Scientist: The target is a DUF2513 domain-containing protein from Pseudoruminococcus massiliensis, and the binder is a 65-residue minibinder.

Target sequence: MKLNYDCVRDVLLKLEEILTCEYSDGTISIESINIDNLYQALSDDYSVEDIFYSAYNLEQAGFLDANFLFGDGRIVDGVIFNITYSGHQFLQQIRPKTVWDKSKSVFKNIGTISVDIIKSVTSTILTDTINHYIHLPDSSNST

Starting design: SREKRIAELERRLRYYLKLLARFNAHIAAKAGSGGSRKMNEAERSFLRRILRYIADTEEELAELQ

Backbone model:
Amino acid sequence: MKLNYDCVRDVLLKLEEILTCEYSDGTISIESINIDNLYQALSDDYSVEDIFYSAYNLEQAGFLDANFLFGDGRIVDGVIFNITYSGHQFLQQIRPKTVWDKSKSVFKNIGTISVDIIKSVTSTILTDTINHYIHLPDSSNST
Amino acid sequence: SREKRIAELERRLRYYLKLLARFNAHIAAKAGSGGSRKMNEAERSFLRRILRYIADTEEELAELQ
């Protein structure tokens, strides 16, 4: 099964939208969701296999705090507790459309991609984009 | 073979027990911060599923041993 990089991005964007804060008993917590809630939110755009495989790979990369139950070599249930600190940083890196569109040009030339490859490529392109905007003709006049 | 099936069931049971331990650690951390000790429906549903898989695995192991 190949990782669908657009689905990876859309899973994180959707989770940011649907994981909500709940205030109860003097504390603030994130309300966990079932993986079926994620599926229902994305099923018009992606297969169940793409959605679940994307969520699983994001958890393996440390970007989601989730538990998945496997049966017969497939995900049969899951609970998603939160997007991790590093998951939020990754999401902000992949959110800009210009960065993402440039990254996809690279992904199309790579046979198999992983979440780590997505992170590395988008990080480089984001850095290049920022450097283009902030590069000064003579940096020696800065302290 | 029966021995091969027992080994596979033991592997599955170790996996399910580790998953249950991870889930319980999350619920305990949530409660230990002064937050709600109540599980929501997503968490309750997931827990029931894990426990069902453990019970089914233990039942089949008992029949083979």

How does the binder sit?

Colleague: All structures and binding effects here are computed estimates that only experiments could confirm. Two binder helices lie against the target's strands. On the first, Tyr15, Tyr16 and Leu19 meet the target's Asn67 to Phe70 stretch, while Phe23 and His26 rest on its Phe81. On the second, Phe46, Arg49 and Tyr53 surround target Leu69. The binder's Asn40, Ala42 and Glu43 meet a target loop running from Glu31 to Asn34.

Scientist: Does mutating binder Glu63 to Arg gain or lose affinity?

Colleague: Neither; predicted affinity is conserved. Neither side chain makes steady contact from this end of the second helix. Binder His26 gains a hydrogen bond to target Asp65, but the starting design remains the incumbent, our best so far.

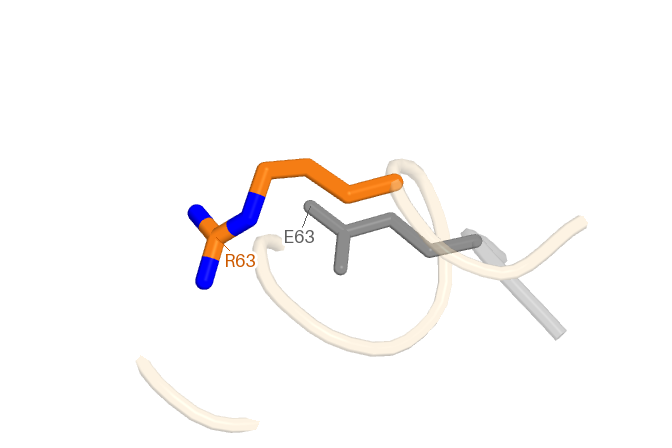
Glu63 to Arg, with no target residue near enough to draw; close-ups show old side chains in gray, new ones in orange and target residues in blue. Dashes in these pictures mark polar contacts in a single prediction; only those that persist from model to model count as bonds in the text.

Scientist: Is Glu43 to Lys good or bad for binding?

Colleague: Very bad, the predictions say. Glu43 hydrogen-bonds to target Ser32 and lies against it, whereas the lysine design finds no reliable placement. Swapping a hydrogen-bond acceptor for a longer, positive donor probably spoils that pairing.

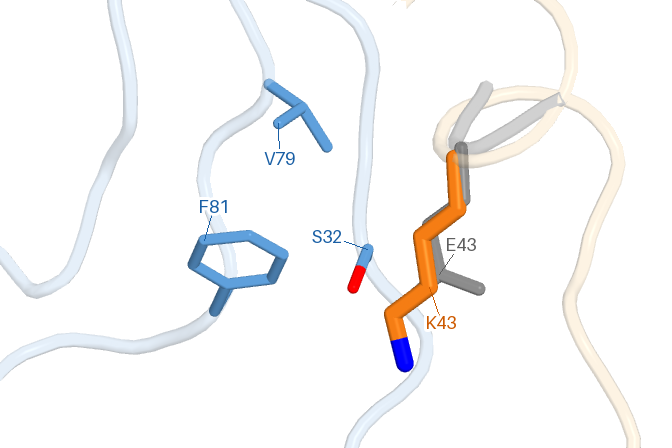
Glu43 to Lys, with target Ser32, Val79 and Phe81.

Scientist: Would Leu19 to Phe together with Phe46 to Trp compromise the binder's hold?

Colleague: Yes, the predicted hold is far weaker. Leu19 touches target Asn67 and Leu69, and Phe46 nestles between the target's Asn67 to Leu69 and Asp77 to Val79 segments. With both enlarged, the docking becomes uncertain. Crowding is plausible, though neither mutation can be blamed individually.

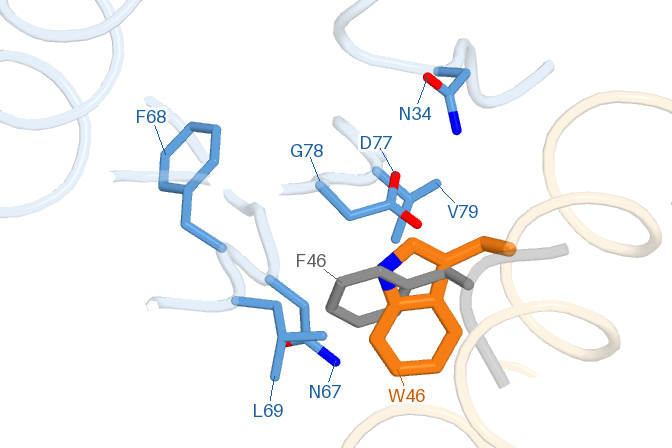
Phe46 to Trp, with target Asn34, Asn67 to Leu69 and Asp77 to Val79.

Scientist: What happens with Phe46 to Met alone?

Colleague: Predicted binding deteriorates, and no dependable arrangement emerges. Methionine is hydrophobic too, but a flexible chain probably cannot replace the broad, flat ring that spans both target strands.

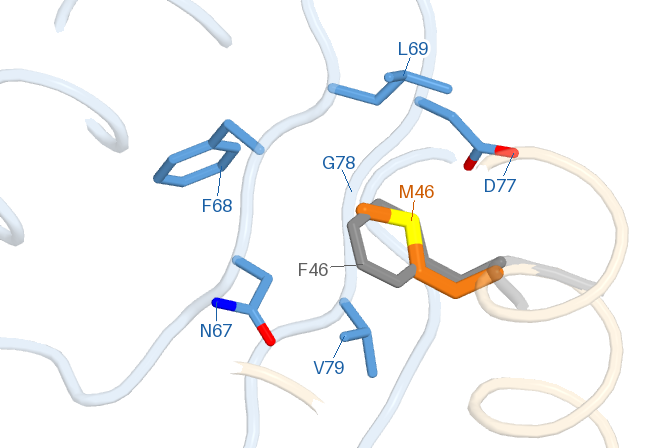
Phe46 to Met, with target Asn67 to Leu69 and Asp77 to Val79.

Scientist: Does Ser45 to Lys gain or lose affinity?

Colleague: Computed affinity is about the same. Serine only grazes target Asp77, while lysine forms salt bridges with it and with target Asp36. The cost of dehydrating charges and restraining a long side chain may cancel the benefit. The incumbent keeps serine.

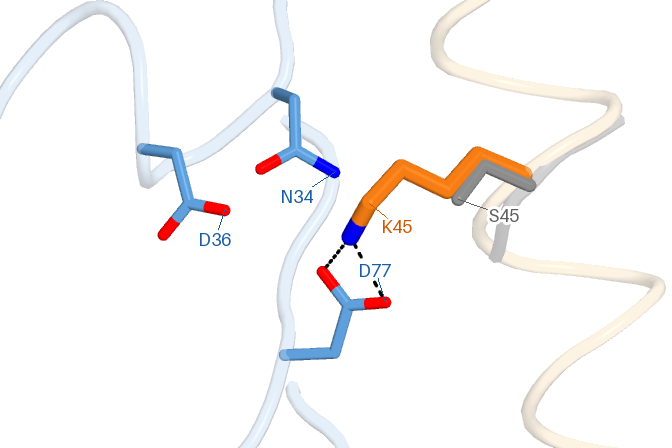
Ser45 to Lys, with target Asn34, Asp36 and Asp77.

Scientist: Good or bad: Arg12 to Ser with Tyr15 to Gln?

Colleague: Good for predicted binding, so both enter the incumbent. Position 12 has no steady contact before or after. Tyr15 lies against target Phe70 and hydrogen-bonds to the backbone there and at Phe68, none of which glutamine maintains. Binder Arg22 also loses its salt bridge to target Glu59. The contacts don't explain the gain, and the credit cannot be divided.

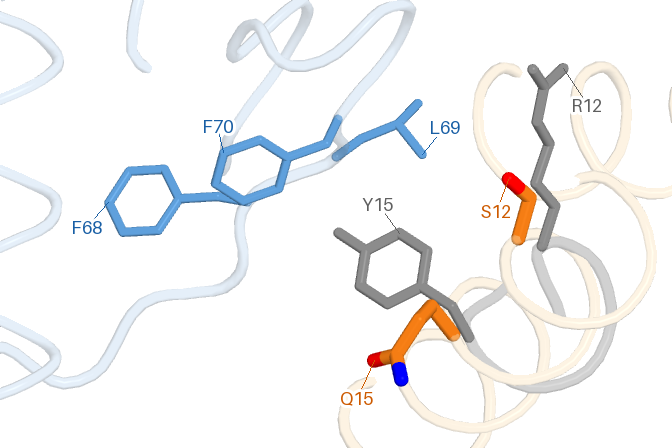
Tyr15 to Gln and Arg12 to Ser, with target Phe68, Leu69 and Phe70.

Scientist: Would Leu19 to Val plus Phe23 to Thr compromise the hold?

Colleague: Yes, severely, according to the model. In this incumbent, Leu19 reaches target Asn67, Phe68 and Leu69; valine reaches only Leu69. Threonine trades Phe23's packing against target Val79 and Phe81 for a hydrogen bond to Asn67. Binder Arg22 also engages that asparagine, but the new polar contacts apparently cannot repay the combined loss of hydrophobic cover.

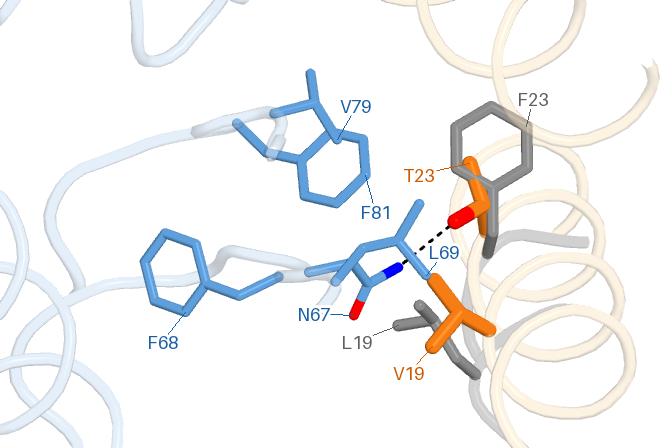
Leu19 to Val and Phe23 to Thr, with target Asn67, Phe68, Leu69, Val79 and Phe81.

Scientist: What happens to binding with Asn40 to Asp?

Colleague: It is predicted to deteriorate sharply. From the binder's loop, Asn40 hydrogen-bonds to target Glu31 and the backbone of Ser32. Aspartate still engages Ser32, but cannot donate a hydrogen bond to Glu31 and puts a negative charge beside it, a likely source of repulsion. Binder Phe23 also slips off target Val79.

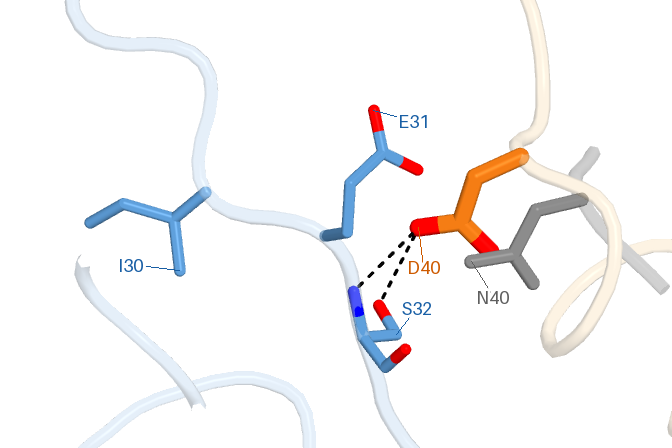
Asn40 to Asp, with target Ile30, Glu31 and Ser32.

Scientist: Does Ala42 to Thr gain or lose affinity?

Colleague: It loses a great deal of predicted affinity. Alanine's methyl group tucks against target Ile33 and Asn34, and with threonine the binder has no convincing position. There may be no room for a branched side chain.

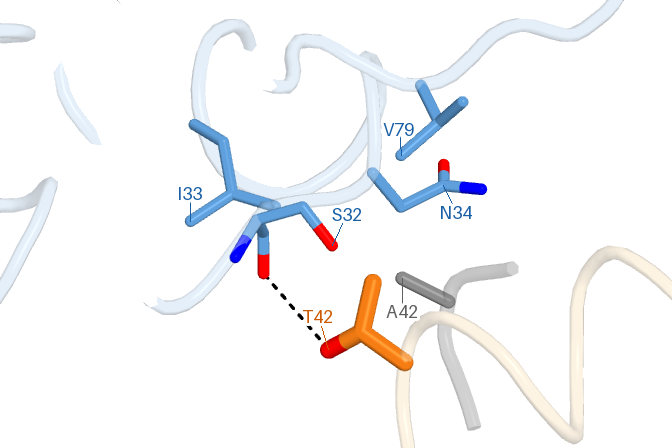
Ala42 to Thr, with target Ser32, Ile33, Asn34 and Val79.

Scientist: And is Ala42 to Gly good or bad?

Colleague: Very bad in the predictions, again without a settled complex. Glycine removes the methyl that meets the target loop and tends to loosen helices. With both larger and smaller residues failing, this spot seems to need alanine's close fit.

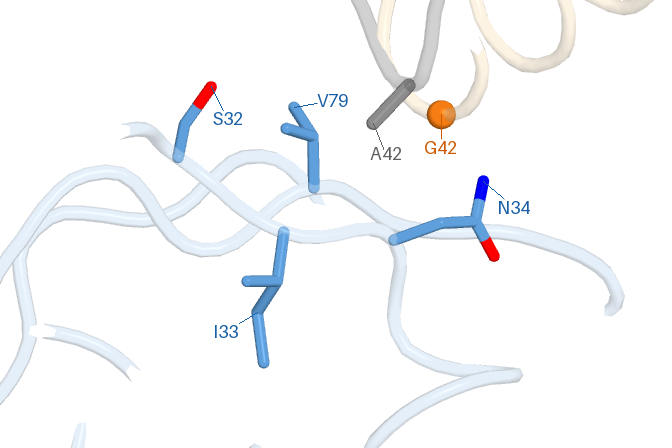
Ala42 to Gly, with target Ser32, Ile33, Asn34 and Val79.

Scientist: Would Ile50 to Val compromise the hold?

Colleague: Unlikely; the modelled hold tightens, and valine joins the incumbent. Isoleucine only brushes target Leu69, whereas valine sits against it, and binder Arg22 regains its salt bridge to target Glu59. The shorter side chain may let the second helix settle more snugly.

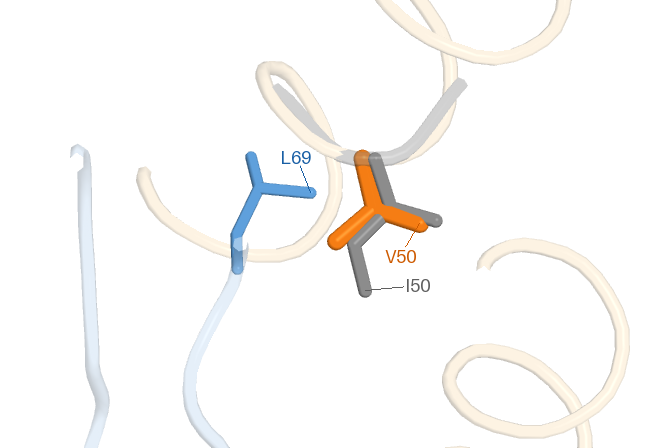
Ile50 to Val, with target Leu69.

Scientist: What happens when the binder carries Asn40 to Met and Val50 to Lys?

Colleague: Predicted binding stays level, so neither is kept. Methionine replaces Asn40's hydrogen bonds with packing along target Ile30, Glu31 and Ser32. Lysine gives up target Leu69 and hydrogen-bonds to Asn67 and the Phe68 backbone, while binder Leu19 shifts toward target Phe70. This looks like an alternative fit, although one mutation could be masking the other's cost.

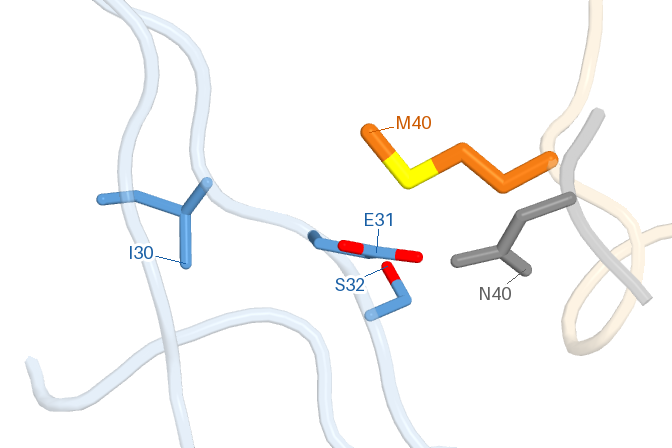
Asn40 to Met, with target Ile30, Glu31 and Ser32.

Scientist: Does Asn40 to Ala with Tyr53 to Asn gain or lose affinity?

Colleague: Computed affinity falls steeply, and the binder's placement becomes doubtful. Alanine cannot make Asn40's side-chain hydrogen bonds to the target loop, and a small polar asparagine is a poor substitute for Tyr53's ring against target Leu69 and Val76. Either loss, or both, could be responsible.

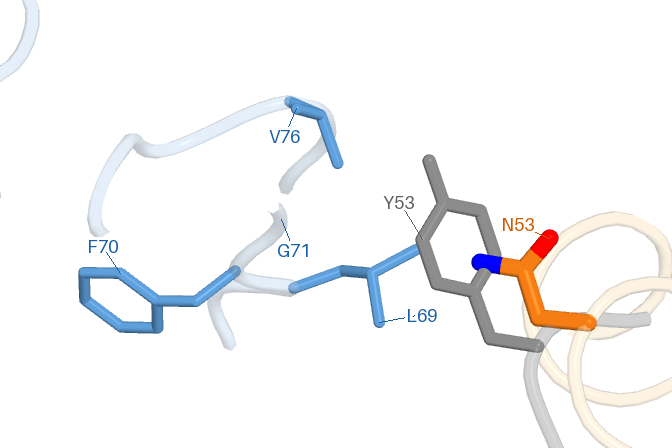
Tyr53 to Asn, with target Leu69, Phe70, Gly71 and Val76.

Scientist: Good or bad for binding: Glu58 to Arg?

Colleague: Good, by prediction, and the incumbent takes it. Neither residue touches the target steadily, and binder Arg22 loses its bridge to target Glu59, so contacts offer no explanation. Long-range attraction to the acidic target is conceivable, but the same swap at binder position 63 makes no difference.

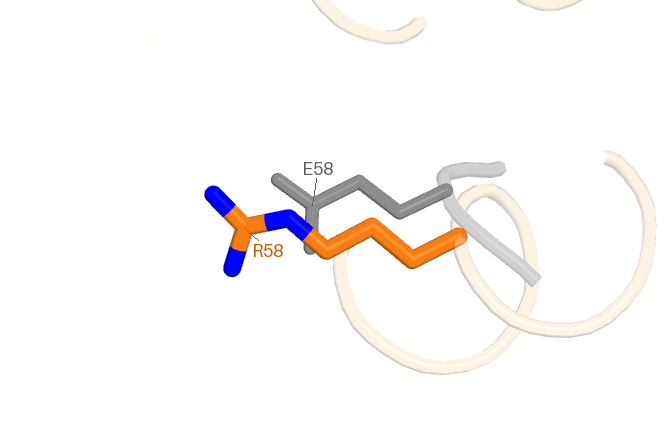
Glu58 to Arg, with no target residue near enough to draw.

Scientist: Would Ala21 to Gly compromise the hold?

Colleague: Unlikely; the expected hold stays the same. This first-helix position makes no lasting contact with either residue, which may be why glycine is tolerated here, unlike at position 42. Alanine stays.

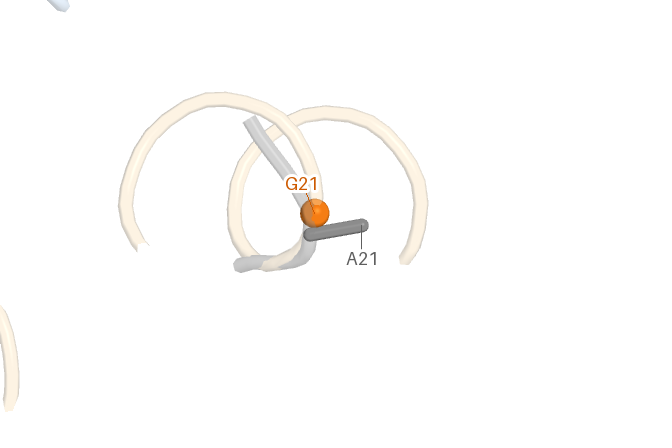
Ala21 to Gly, with no target residue near enough to draw.

Scientist: What happens with Asn40 to Asp in the present incumbent?

Colleague: Predicted binding deteriorates, though the drop is smaller than before. Aspartate again engages target Ser32 and forfeits the hydrogen bond to Glu31, and binder Phe23 again leaves target Val79. Since the methionine design manages without that hydrogen bond, the trouble may be an acid facing an acidic loop, although no close charge clash appears this time.

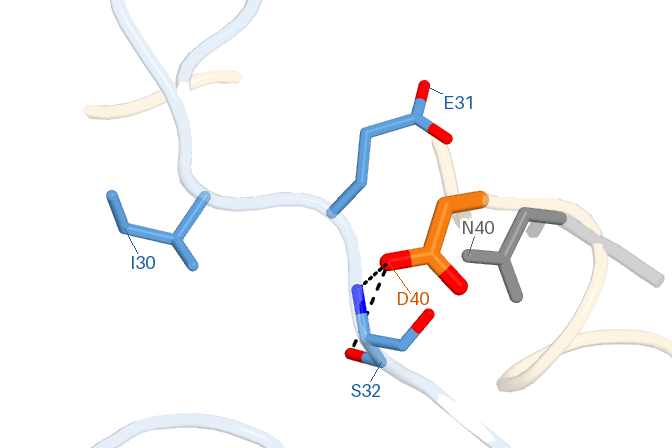
Asn40 to Asp, with target Ile30, Glu31 and Ser32.

Scientist: Does Phe46 to Arg gain or lose affinity?

Colleague: It suffers a large predicted loss, with no trustworthy docking. Although target Asp77 is nearby, the ring also covers target Phe68, Leu69 and Val79. Arginine probably matches neither the shape nor the largely nonpolar character of that site.

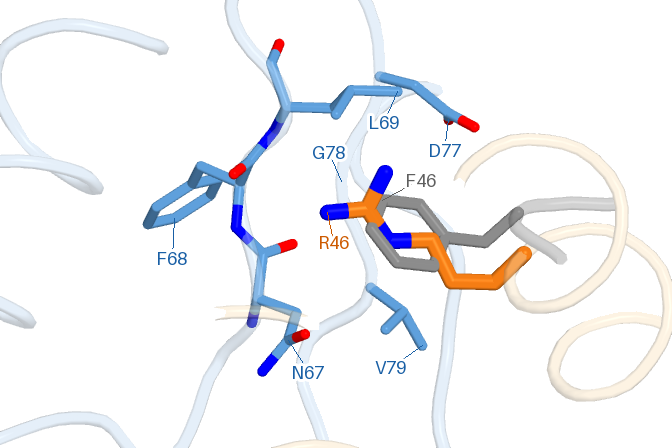
Phe46 to Arg, with target Asn67 to Leu69 and Asp77 to Val79.

Scientist: Is Asn24 to Glu good or bad?

Colleague: Neither, in the predictions. Both side chains lack steady target contact from this spot on the first helix, so the added charge seems to matter little. The incumbent stands.

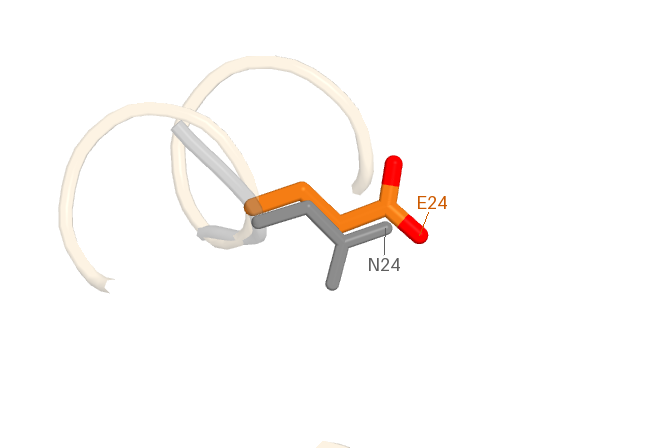
Asn24 to Glu, with no target residue near enough to draw.

Scientist: Which design is best overall?

Colleague: The one carrying Arg12 to Ser, Tyr15 to Gln, Ile50 to Val and Glu58 to Arg. Its interface is confidently modelled, and its predicted binding is far better than the starting design's.

Final design: SREKRIAELERSLRQYLKLLARFNAHIAAKAGSGGSRKMNEAERSFLRRVLRYIADTREELAELQ

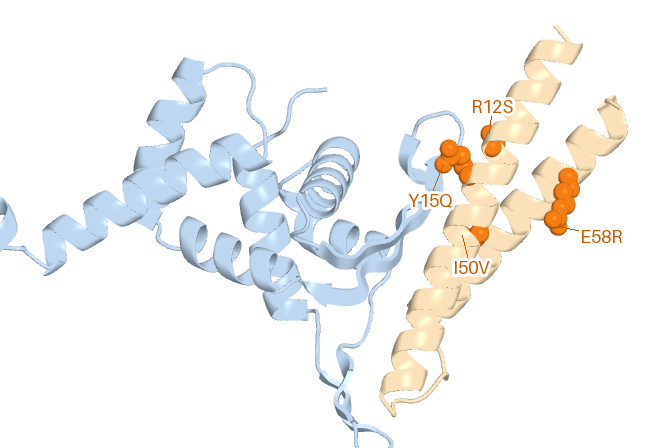
The whole final complex, with the target in pale blue, the binder in pale orange and side chains that differ from the start as orange spheres.

Scientist: So what does this target want from a binder?

Colleague: The predictions favor well-fitted hydrophobic cover over its strands. Binder Phe46 is central, and neither methionine nor arginine replaces it. Tyr16, Leu19, Val50 and Tyr53 gather around target Leu69, with valine preferred to isoleucine at 50, while Phe23 and His26 cover target Phe81. The evidence for keeping Leu19, Phe23 and Tyr53 comes only from paired mutations. Binder Arg49 supplies a salt bridge to target Asp77 in the best design.

At the target's loop, the predictions favor alanine at binder position 42, glutamate at 43 and an uncharged residue at 40, either asparagine or possibly methionine alongside Lys50. They argue against aspartate at 40, lysine at 43, resizing Ala42, and enlarging or shrinking interface hydrophobics in the pairs tried. An extra salt bridge alone need not help, and the gains accompanying Ser12, Gln15 and Arg58 come without steady target contacts of their own.